The surface of the toxin ParE1 from Planktotalea frisia poses a problem of mixed chemistry: its helices set aliphatic and aromatic side chains among acidic and basic ones, next to a short stretch of strand. A binder must cover nonpolar groups without stranding charged ones away from water. The binder here was a nanobody, mutated in successive rounds. All complexes were computer models, and the binding outcomes drawn from them were predictions rather than measurements.

Target sequence: MSSFFVSDAASLRINEIYRCTRKTWGDPQARKYILGLFDLFDQLARRERPWRVIPAEFGVQGYFTQYEKHFLFWRKRKDGGISILSILAQNMDVANHLSSDAK

Starting nanobody: QVQLQESGGGLVQAGGSLRLSCAVSGITFSDYGSYWYRQAPGKQRELVAIIARRNGTFYADSAKGRFTISRDNTKNTVYLQMDNLKPEDTAVYYCNALYKDDEYWGQGTQVTVSS

The predicted pose of the binder on its target:
């Protein structure tokens, strides 16, 4: 059925988001943020949330969606699910980080 | 009232397997996201695995390929199957459920992996 796969790069970003959110807002907020993120992955895998096409200037084919303070970058899979390529804070250098994570 | 109870921990030799169970009561099975944490002595709690309400899963790097999180709807129970266990997996393992705005924790189950 609909599913999502988290890339190695995205996995590292999720761990960093968890650690940073925990330090800033405490454990309960960090866990809530991460579970909400996975709810979004699930909704995107079912095409139940809107998305945009990644601008061509970034050199990466795929889609992105905003979640709170982050941009979520993803692609469609042949089996009908999605792959999570990266998750970047909105003020990060998206061109450099996204290109690296998508490899 | 919502209660979570871990079980299935114990002593196992390196290379062995354990299956942890987290029995959930007080909330309906598919209404919550769940995850396993672990805490080794002197270390911070670390995420092990997440299972979302619609069965999407995420694994920390330390667990990928060795651990499997799953749920049984009929028993309202979340599992963590741990294979190819290593001494560094020694920790207290906690299950957790997030239901609406509230987070619920179990009391933990000790896993000890001998070399």
């Amino acid at each position: 059925m609909s599913s999502f796969f988290v890339s190695d790069a995205a996995s590292l970003r999720i761990n960093e988001i968890y650690r940073c959110t925990r330090k800033t807002w405490g454990d309960p907020q960090a866990r809530k943020y991460i579970l909400g993120l996975f709810d979004l992955f699930d909704q995107l895998a079912r095409r139940e949330r809107p998305w945009r096409v990644i601008p061509a200037e970034f050199g990466v084919q795929g889609y992105f969606t905003q979640y709170e303070k982050h941009f979520l970058f993803w692609r469609k899979r042949k089996d009908g699910g999605i792959s999570i390529l990266s998750i970047l804070a909105q003020n990060m250098d998206v061109a450099n980080h996204l290109s690296s994570d998508a490899k | 009232q919502v209660q979570l109870q871990e079980s299935g921990g114990g002593l196992v030799q390196a290379g062995g397997s354990l299956r942890l169970s987290c029995a959930v009561s007080g909330i309906t099975f598919s209404d919550y996201g769940s995850y396993w944490y672990r805490q080794a002595p002197g270390k911070q709690r670390e995420l092990v695995a997440i299972i979302a309400r619609r069965n999407g899963t995420f694994y920390a790097d330390s667990a990928k390929g060795r651990f499997t999180i799953s749920r049984d709807n009929t028993k309202n129970t979340v599992y963590l199957q741990m294979d190819n266990l290593k001494p560094e997996d020694t920790a207290v393992y906690y299950c957790n459920a997030l239901y609406k705005d509230d987070e619920y924790w179990g009391q933990g189950t000790q896993v000890t992996v001998s070399s």

Residues are numbered sequentially along each chain, without an antibody numbering scheme. Each round was compared with the parent sequence, the best design up to that point.

The first mutation, T57I in CDR2, was predicted to be advantageous. Threonine had only grazed the target's Phe4, and isoleucine only grazed its Phe38. A nonpolar group may have suited this aromatic neighborhood, but such faint contacts did not explain the gain. T57I entered the parent sequence.

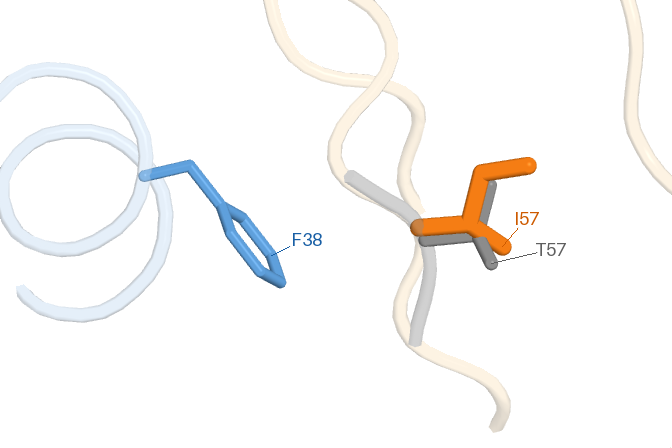
T57I beside target Phe38, with the old side chain in gray, the new one in orange and target residues in blue. Dashes in these pictures mark polar contacts in a single prediction; the text follows the consensus of the predictions, so the two can differ.

Pairing G33Y in CDR1 with F58R in CDR2 was predicted to be severely damaging. The nanobody's Gly33 had brushed target Leu35, while its Phe58 had rested against target Ile14, Asn15, Tyr18, Ile34 and Phe38. The variant could not be placed reliably on the toxin. A charge in that largely nonpolar patch was a plausible cause, though the added tyrosine could also have contributed.

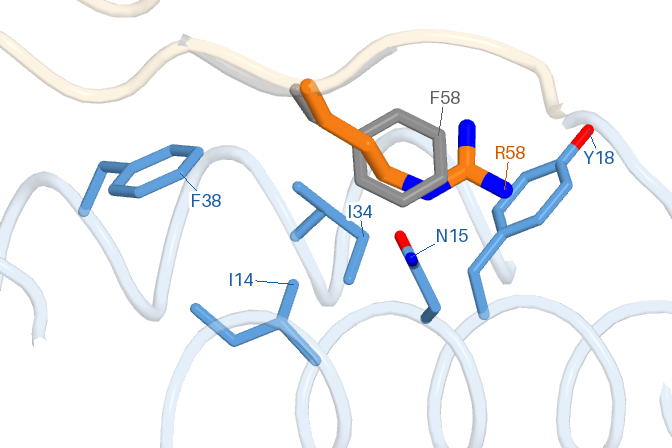
F58R with target Ile14, Asn15, Tyr18, Ile34 and Phe38.

D101N in CDR3 was predicted to be tolerated, with essentially no change. In this parent the aspartate lay at the very edge of contact with target Lys32, as did the asparagine, so the charge apparently contributed little. Aspartate was retained.

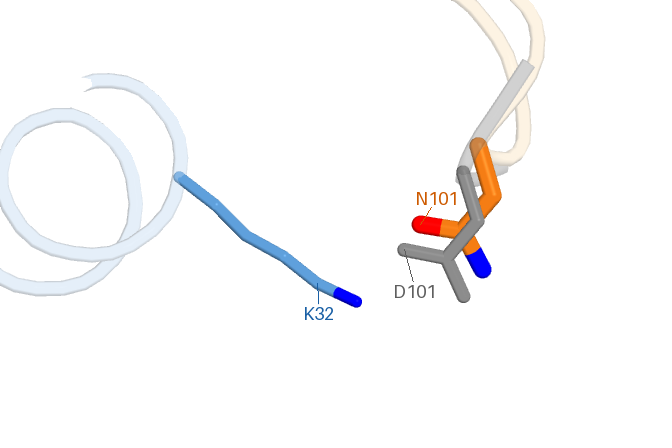
D101N near target Lys32.

For I50T in CDR2, the prediction was heavily damaging. Isoleucine had nestled against the target's Ile34 and Leu35, and with threonine no dependable binding mode emerged. Both side chains are β-branched, so the loss probably arose from shrinking the group and bringing a hydroxyl to a hydrophobic surface.

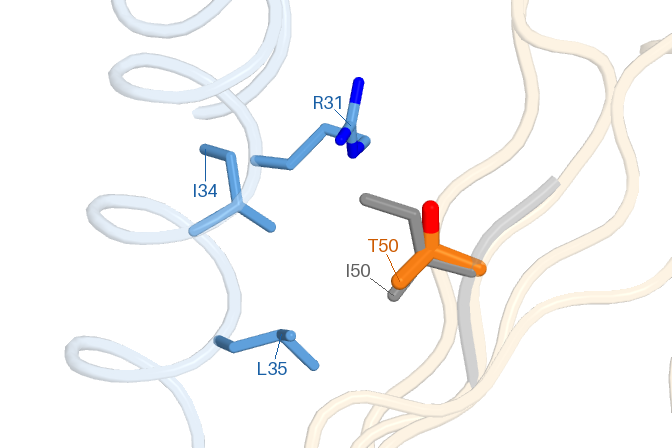
I50T with target Arg31, Ile34 and Leu35.

G33L was predicted to be strongly advantageous. Where glycine had scarcely reached target Leu35, leucine packed against target Phe38, and the nanobody shifted its position. Its framework residues Gln44 and Arg45 gained backbone hydrogen bonds to target Arg22, and Gln44 also bonded to the backbone of target Asp27. Meanwhile, nanobody Tyr35 lost its packing on target Arg31, and nanobody Tyr37 gave up a hydrogen bond to that arginine and its packing on Asp27. The benefit probably combined new hydrophobic burial with a better overall seating. G33L was carried forward.

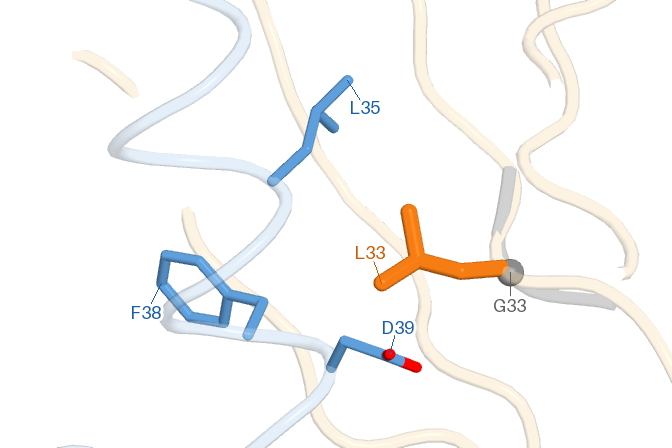
G33L with target Leu35, Phe38 and Asp39.

Together, the CDR2 mutations R53I and F58Q were predicted to be very damaging. Ile53 kept the arginine's packing and backbone hydrogen bond with target Asp42 but forfeited its salt bridges to Asp39 and Asp42. Gln58 still touched the target's Ile14 and Phe38 and added hydrogen bonds to its Ser11 and Asn15. Elsewhere, the nanobody's Arg54 and Gly56 lost backbone bonds to target Ser3. The new polar contacts evidently did not compensate, although the blame could not be divided between the mutations.

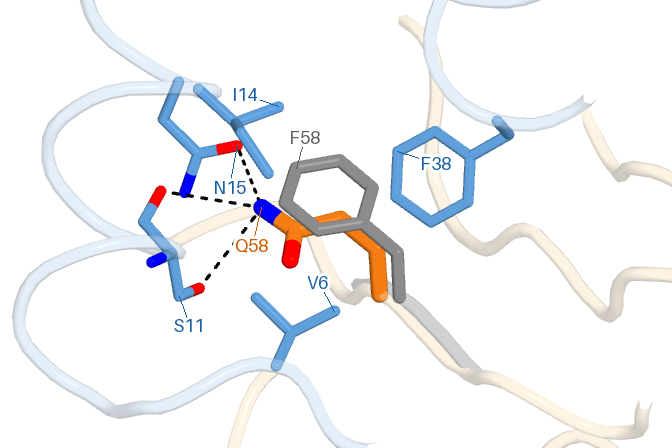
F58Q with target Val6, Ser11, Ile14, Asn15 and Phe38.

The next round combined A52I and R54S, both in CDR2, and was predicted to be highly damaging. Alanine had packed on target Phe4, and isoleucine extended to Asp42 as well. Arg54 had lain against target Ser2, Ser3 and the like-charged Arg46, with a backbone bond to Ser3; serine kept only packing on Ser3. The nanobody's neighboring Arg53 lost its salt bridge to target Asp39 and its backbone bond to Asp42. Either added bulk or the shortened side chain could have unsettled the loop.

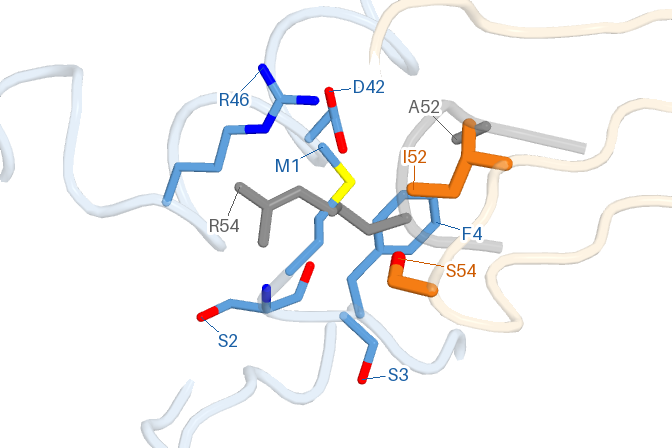
A52I and R54S with target Met1, Ser2, Ser3, Phe4, Asp42 and Arg46.

G56I, in the same loop, was predicted to be sharply damaging. Glycine's backbone hydrogen bond to target Ser3 gave way to isoleucine packing on Phe4. Nanobody Leu33 also came away from target Phe38, and nanobody Arg53 lost its packing and backbone bond with target Asp42. Glycine permits backbone angles that β-branched residues resist, so the loop may have lost the shape these contacts required.

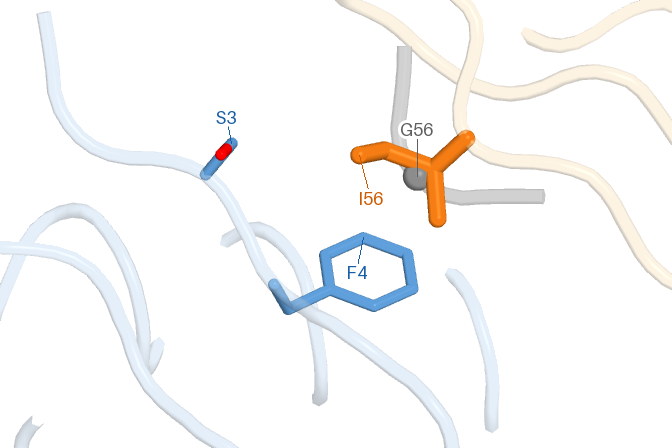
G56I with target Ser3 and Phe4.

Introducing I50L with the CDR3 mutation L98M was predicted to be badly damaging. Leu50 packed on target Phe38 as isoleucine had, and the contact at position 98 moved from target Asp39 to Leu35. The nanobody's Arg54 and Gly56 both lost their backbone bonds to target Ser3. Even conservative changes thus seemed able to displace CDR2, though neither was tested alone.

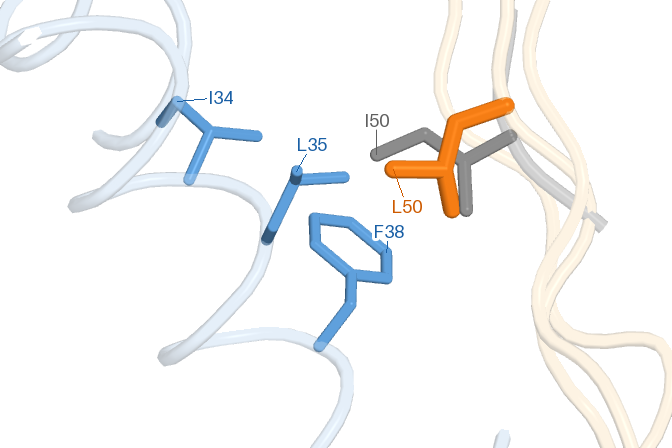
I50L with target Ile34, Leu35 and Phe38.

L33I with I50F was predicted to be damaging. The residue at 33 left target Phe38 for Leu35, while the phenylalanine at 50 spread over target Ile34, Leu35 and Phe38. The nanobody moved, its Tyr37 regaining a hydrogen bond to target Arg31 and its Gln44 losing the backbone bond to target Arg22. Broader hydrophobic contact at one position did not ensure a better fit overall.

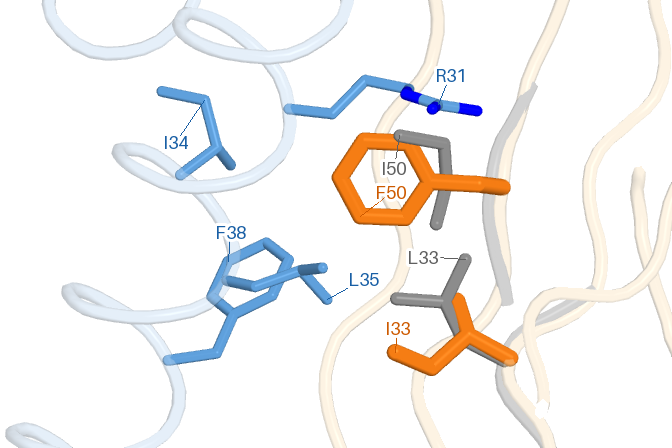
L33I and I50F with target Arg31, Ile34, Leu35 and Phe38.

On its own, F58T was predicted to be severely damaging. The ring had covered the target's Ile14, Asn15 and Phe38, and without it the complex could not be modeled with confidence. Threonine was presumably too small or too polar to replace it.

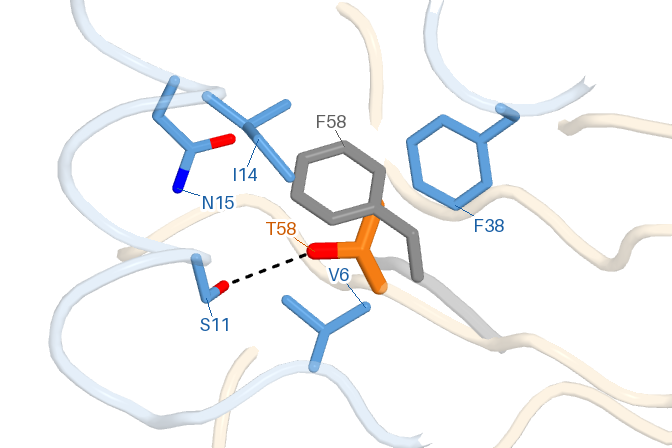
F58T with target Val6, Ser11, Ile14, Asn15 and Phe38.

L33R drew a strongly damaging prediction. Arginine abandoned leucine's contact with target Phe38, lying against Leu35 and forming a salt bridge with Asp39. The nanobody shifted, and its Gln44 and Arg45 lost the hydrogen bonds that had arrived with G33L. The ion pair apparently could not make up for the packing and orientation that leucine had supported.

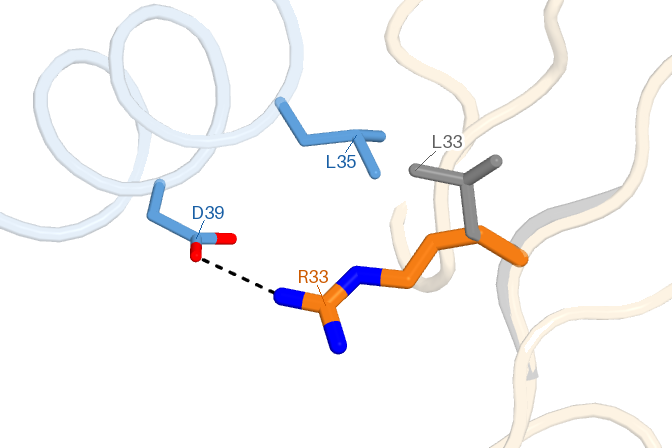
L33R with target Leu35 and Asp39.

Enlarging position 57 through I57W was predicted to be highly damaging. Isoleucine had made only glancing contact with target Phe4 and Val6, yet the tryptophan variant had no well-defined placement. The contacts offered no explanation, although the large indole may have disturbed the loop.

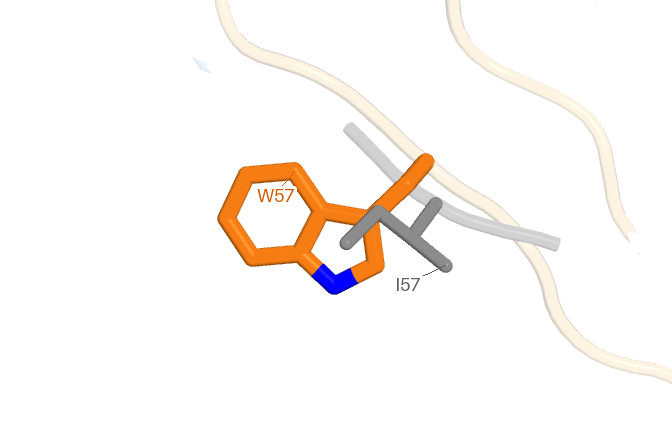
I57W, with no target residue close enough to be drawn.

F58V was predicted to be very damaging. Phenylalanine's packing on target Ile14, Asn15 and Phe38 was removed, and no trustworthy complex resulted. Because valine is nonpolar, hydrophobicity alone appeared insufficient; the reach or flat face of the ring probably mattered.

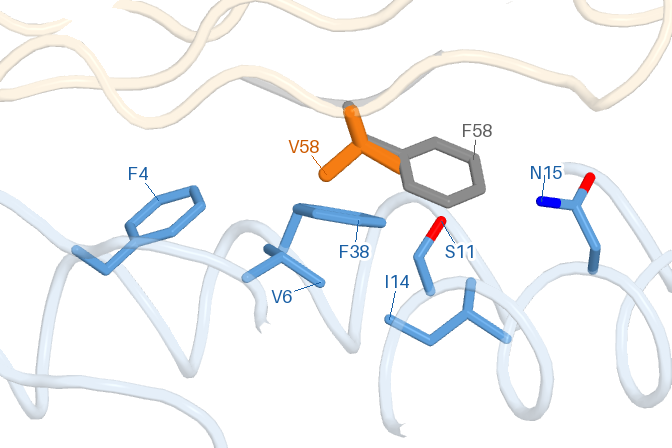
F58V with target Phe4, Val6, Ser11, Ile14, Asn15 and Phe38.

The combination of I50Y and F58S was predicted to be heavily damaging. Both original side chains had pressed on target Phe38, and the variant's position on the toxin was left uncertain. Given the single mutations at 58, loss of that ring may have sufficed, so little could be concluded about tyrosine at 50.

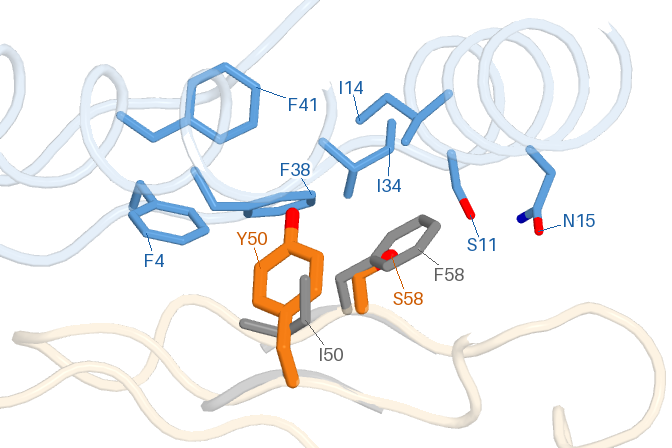
I50Y and F58S with target Ile14, Asn15, Ile34, Phe38 and Phe41.

R53K was predicted to be tolerated, leaving the design about level with the parent sequence. Lysine preserved the salt bridge to target Asp39 and the packing and backbone bond with Asp42, losing only the salt bridge to Asp42. Either long cation seemed to serve beside this acidic pair, and arginine was kept.

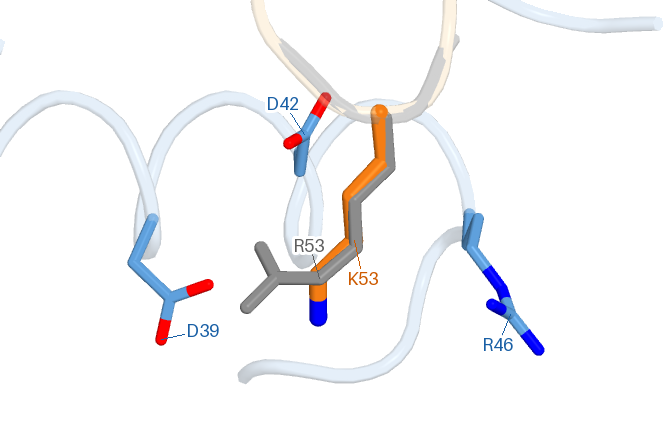
R53K with target Asp39, Asp42 and Arg46.

R54E together with E103Y in CDR3 was predicted to be sharply damaging. Although glutamate might have complemented target Arg46, it made no lasting contact, and arginine's hold on target Ser2 and Ser3 disappeared. Tyr103 kept glutamate's packing on target Leu35 but lost both the packing and the salt bridge with Arg31. The nanobody's Arg53 and Gly56 also lost backbone bonds to the target. With two regions disrupted, neither mutation could be singled out.

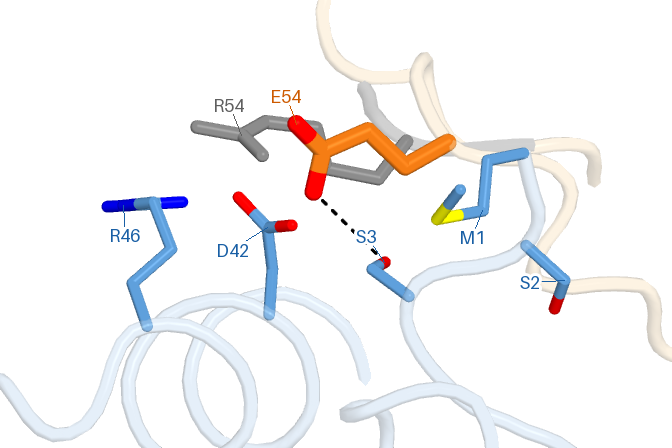
R54E with target Met1, Ser2, Ser3, Asp42 and Arg46.

R54S paired with L98K was predicted to be advantageous. Serine removed the positive charge that position 54 had held near target Arg46, packed on target Met1 and Ser3, and hydrogen-bonded to Ser3 and Asp42 through both backbone and side chain. Leu98 had rested against target Asp39; lysine formed a salt bridge there and packed on Leu35, a good use of its charged tip and aliphatic stem. Both mutations were adopted, and the credit belonged to the pair. Since R54S had fared poorly with A52I, the result suggested that the isoleucine had been the earlier liability, without proving it.

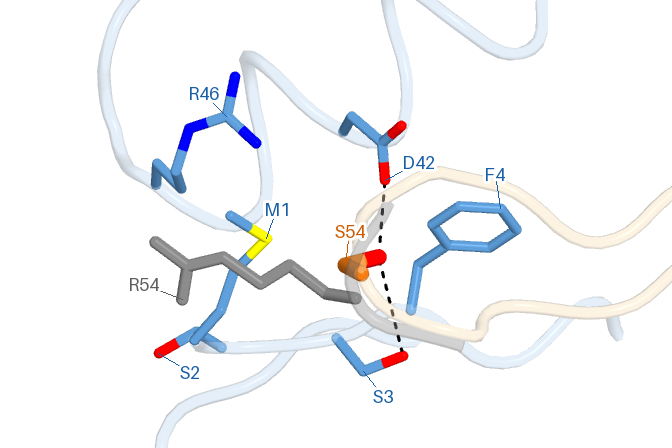
R54S with target Met1, Ser2, Ser3, Phe4, Asp42 and Arg46.

This variant, carrying G33L, R54S, T57I and L98K, was the best overall. It had a confidently modeled interface and was predicted to bind far better than the starting nanobody.

Final sequence: QVQLQESGGGLVQAGGSLRLSCAVSGITFSDYLSYWYRQAPGKQRELVAIIARSNGIFYADSAKGRFTISRDNTKNTVYLQMDNLKPEDTAVYYCNAKYKDDEYWGQGTQVTVSS

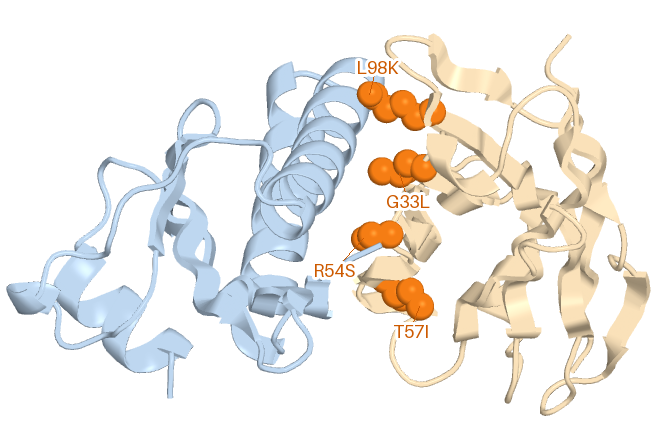
The final complex, with the target in pale blue, the nanobody in pale orange and side chains that differ from the start as orange spheres.

The predictions favored a hydrophobic center built around target Phe38, with leucine at nanobody position 33, isoleucine at 50 and phenylalanine at 58, the last also covering target Ile14 and Asn15. In CDR2 they favored isoleucine at 57 and small residues that could approach the target's N-terminal segment: alanine at 52, glycine at 56 and, alongside Lys98, serine at 54. Around the center, the favored design matched charges, with nanobody Arg53 (or lysine) and Lys98 facing target Asp42 and Asp39, and nanobody Glu103 facing target Arg31. The predictions disfavored smaller or polar replacements at 50 and 58, arginine at 33, bulk at 56 and tryptophan at 57. New contacts generally did not pay when they came at the cost of the packing on target Phe38 or the backbone hydrogen bonds to target Ser3.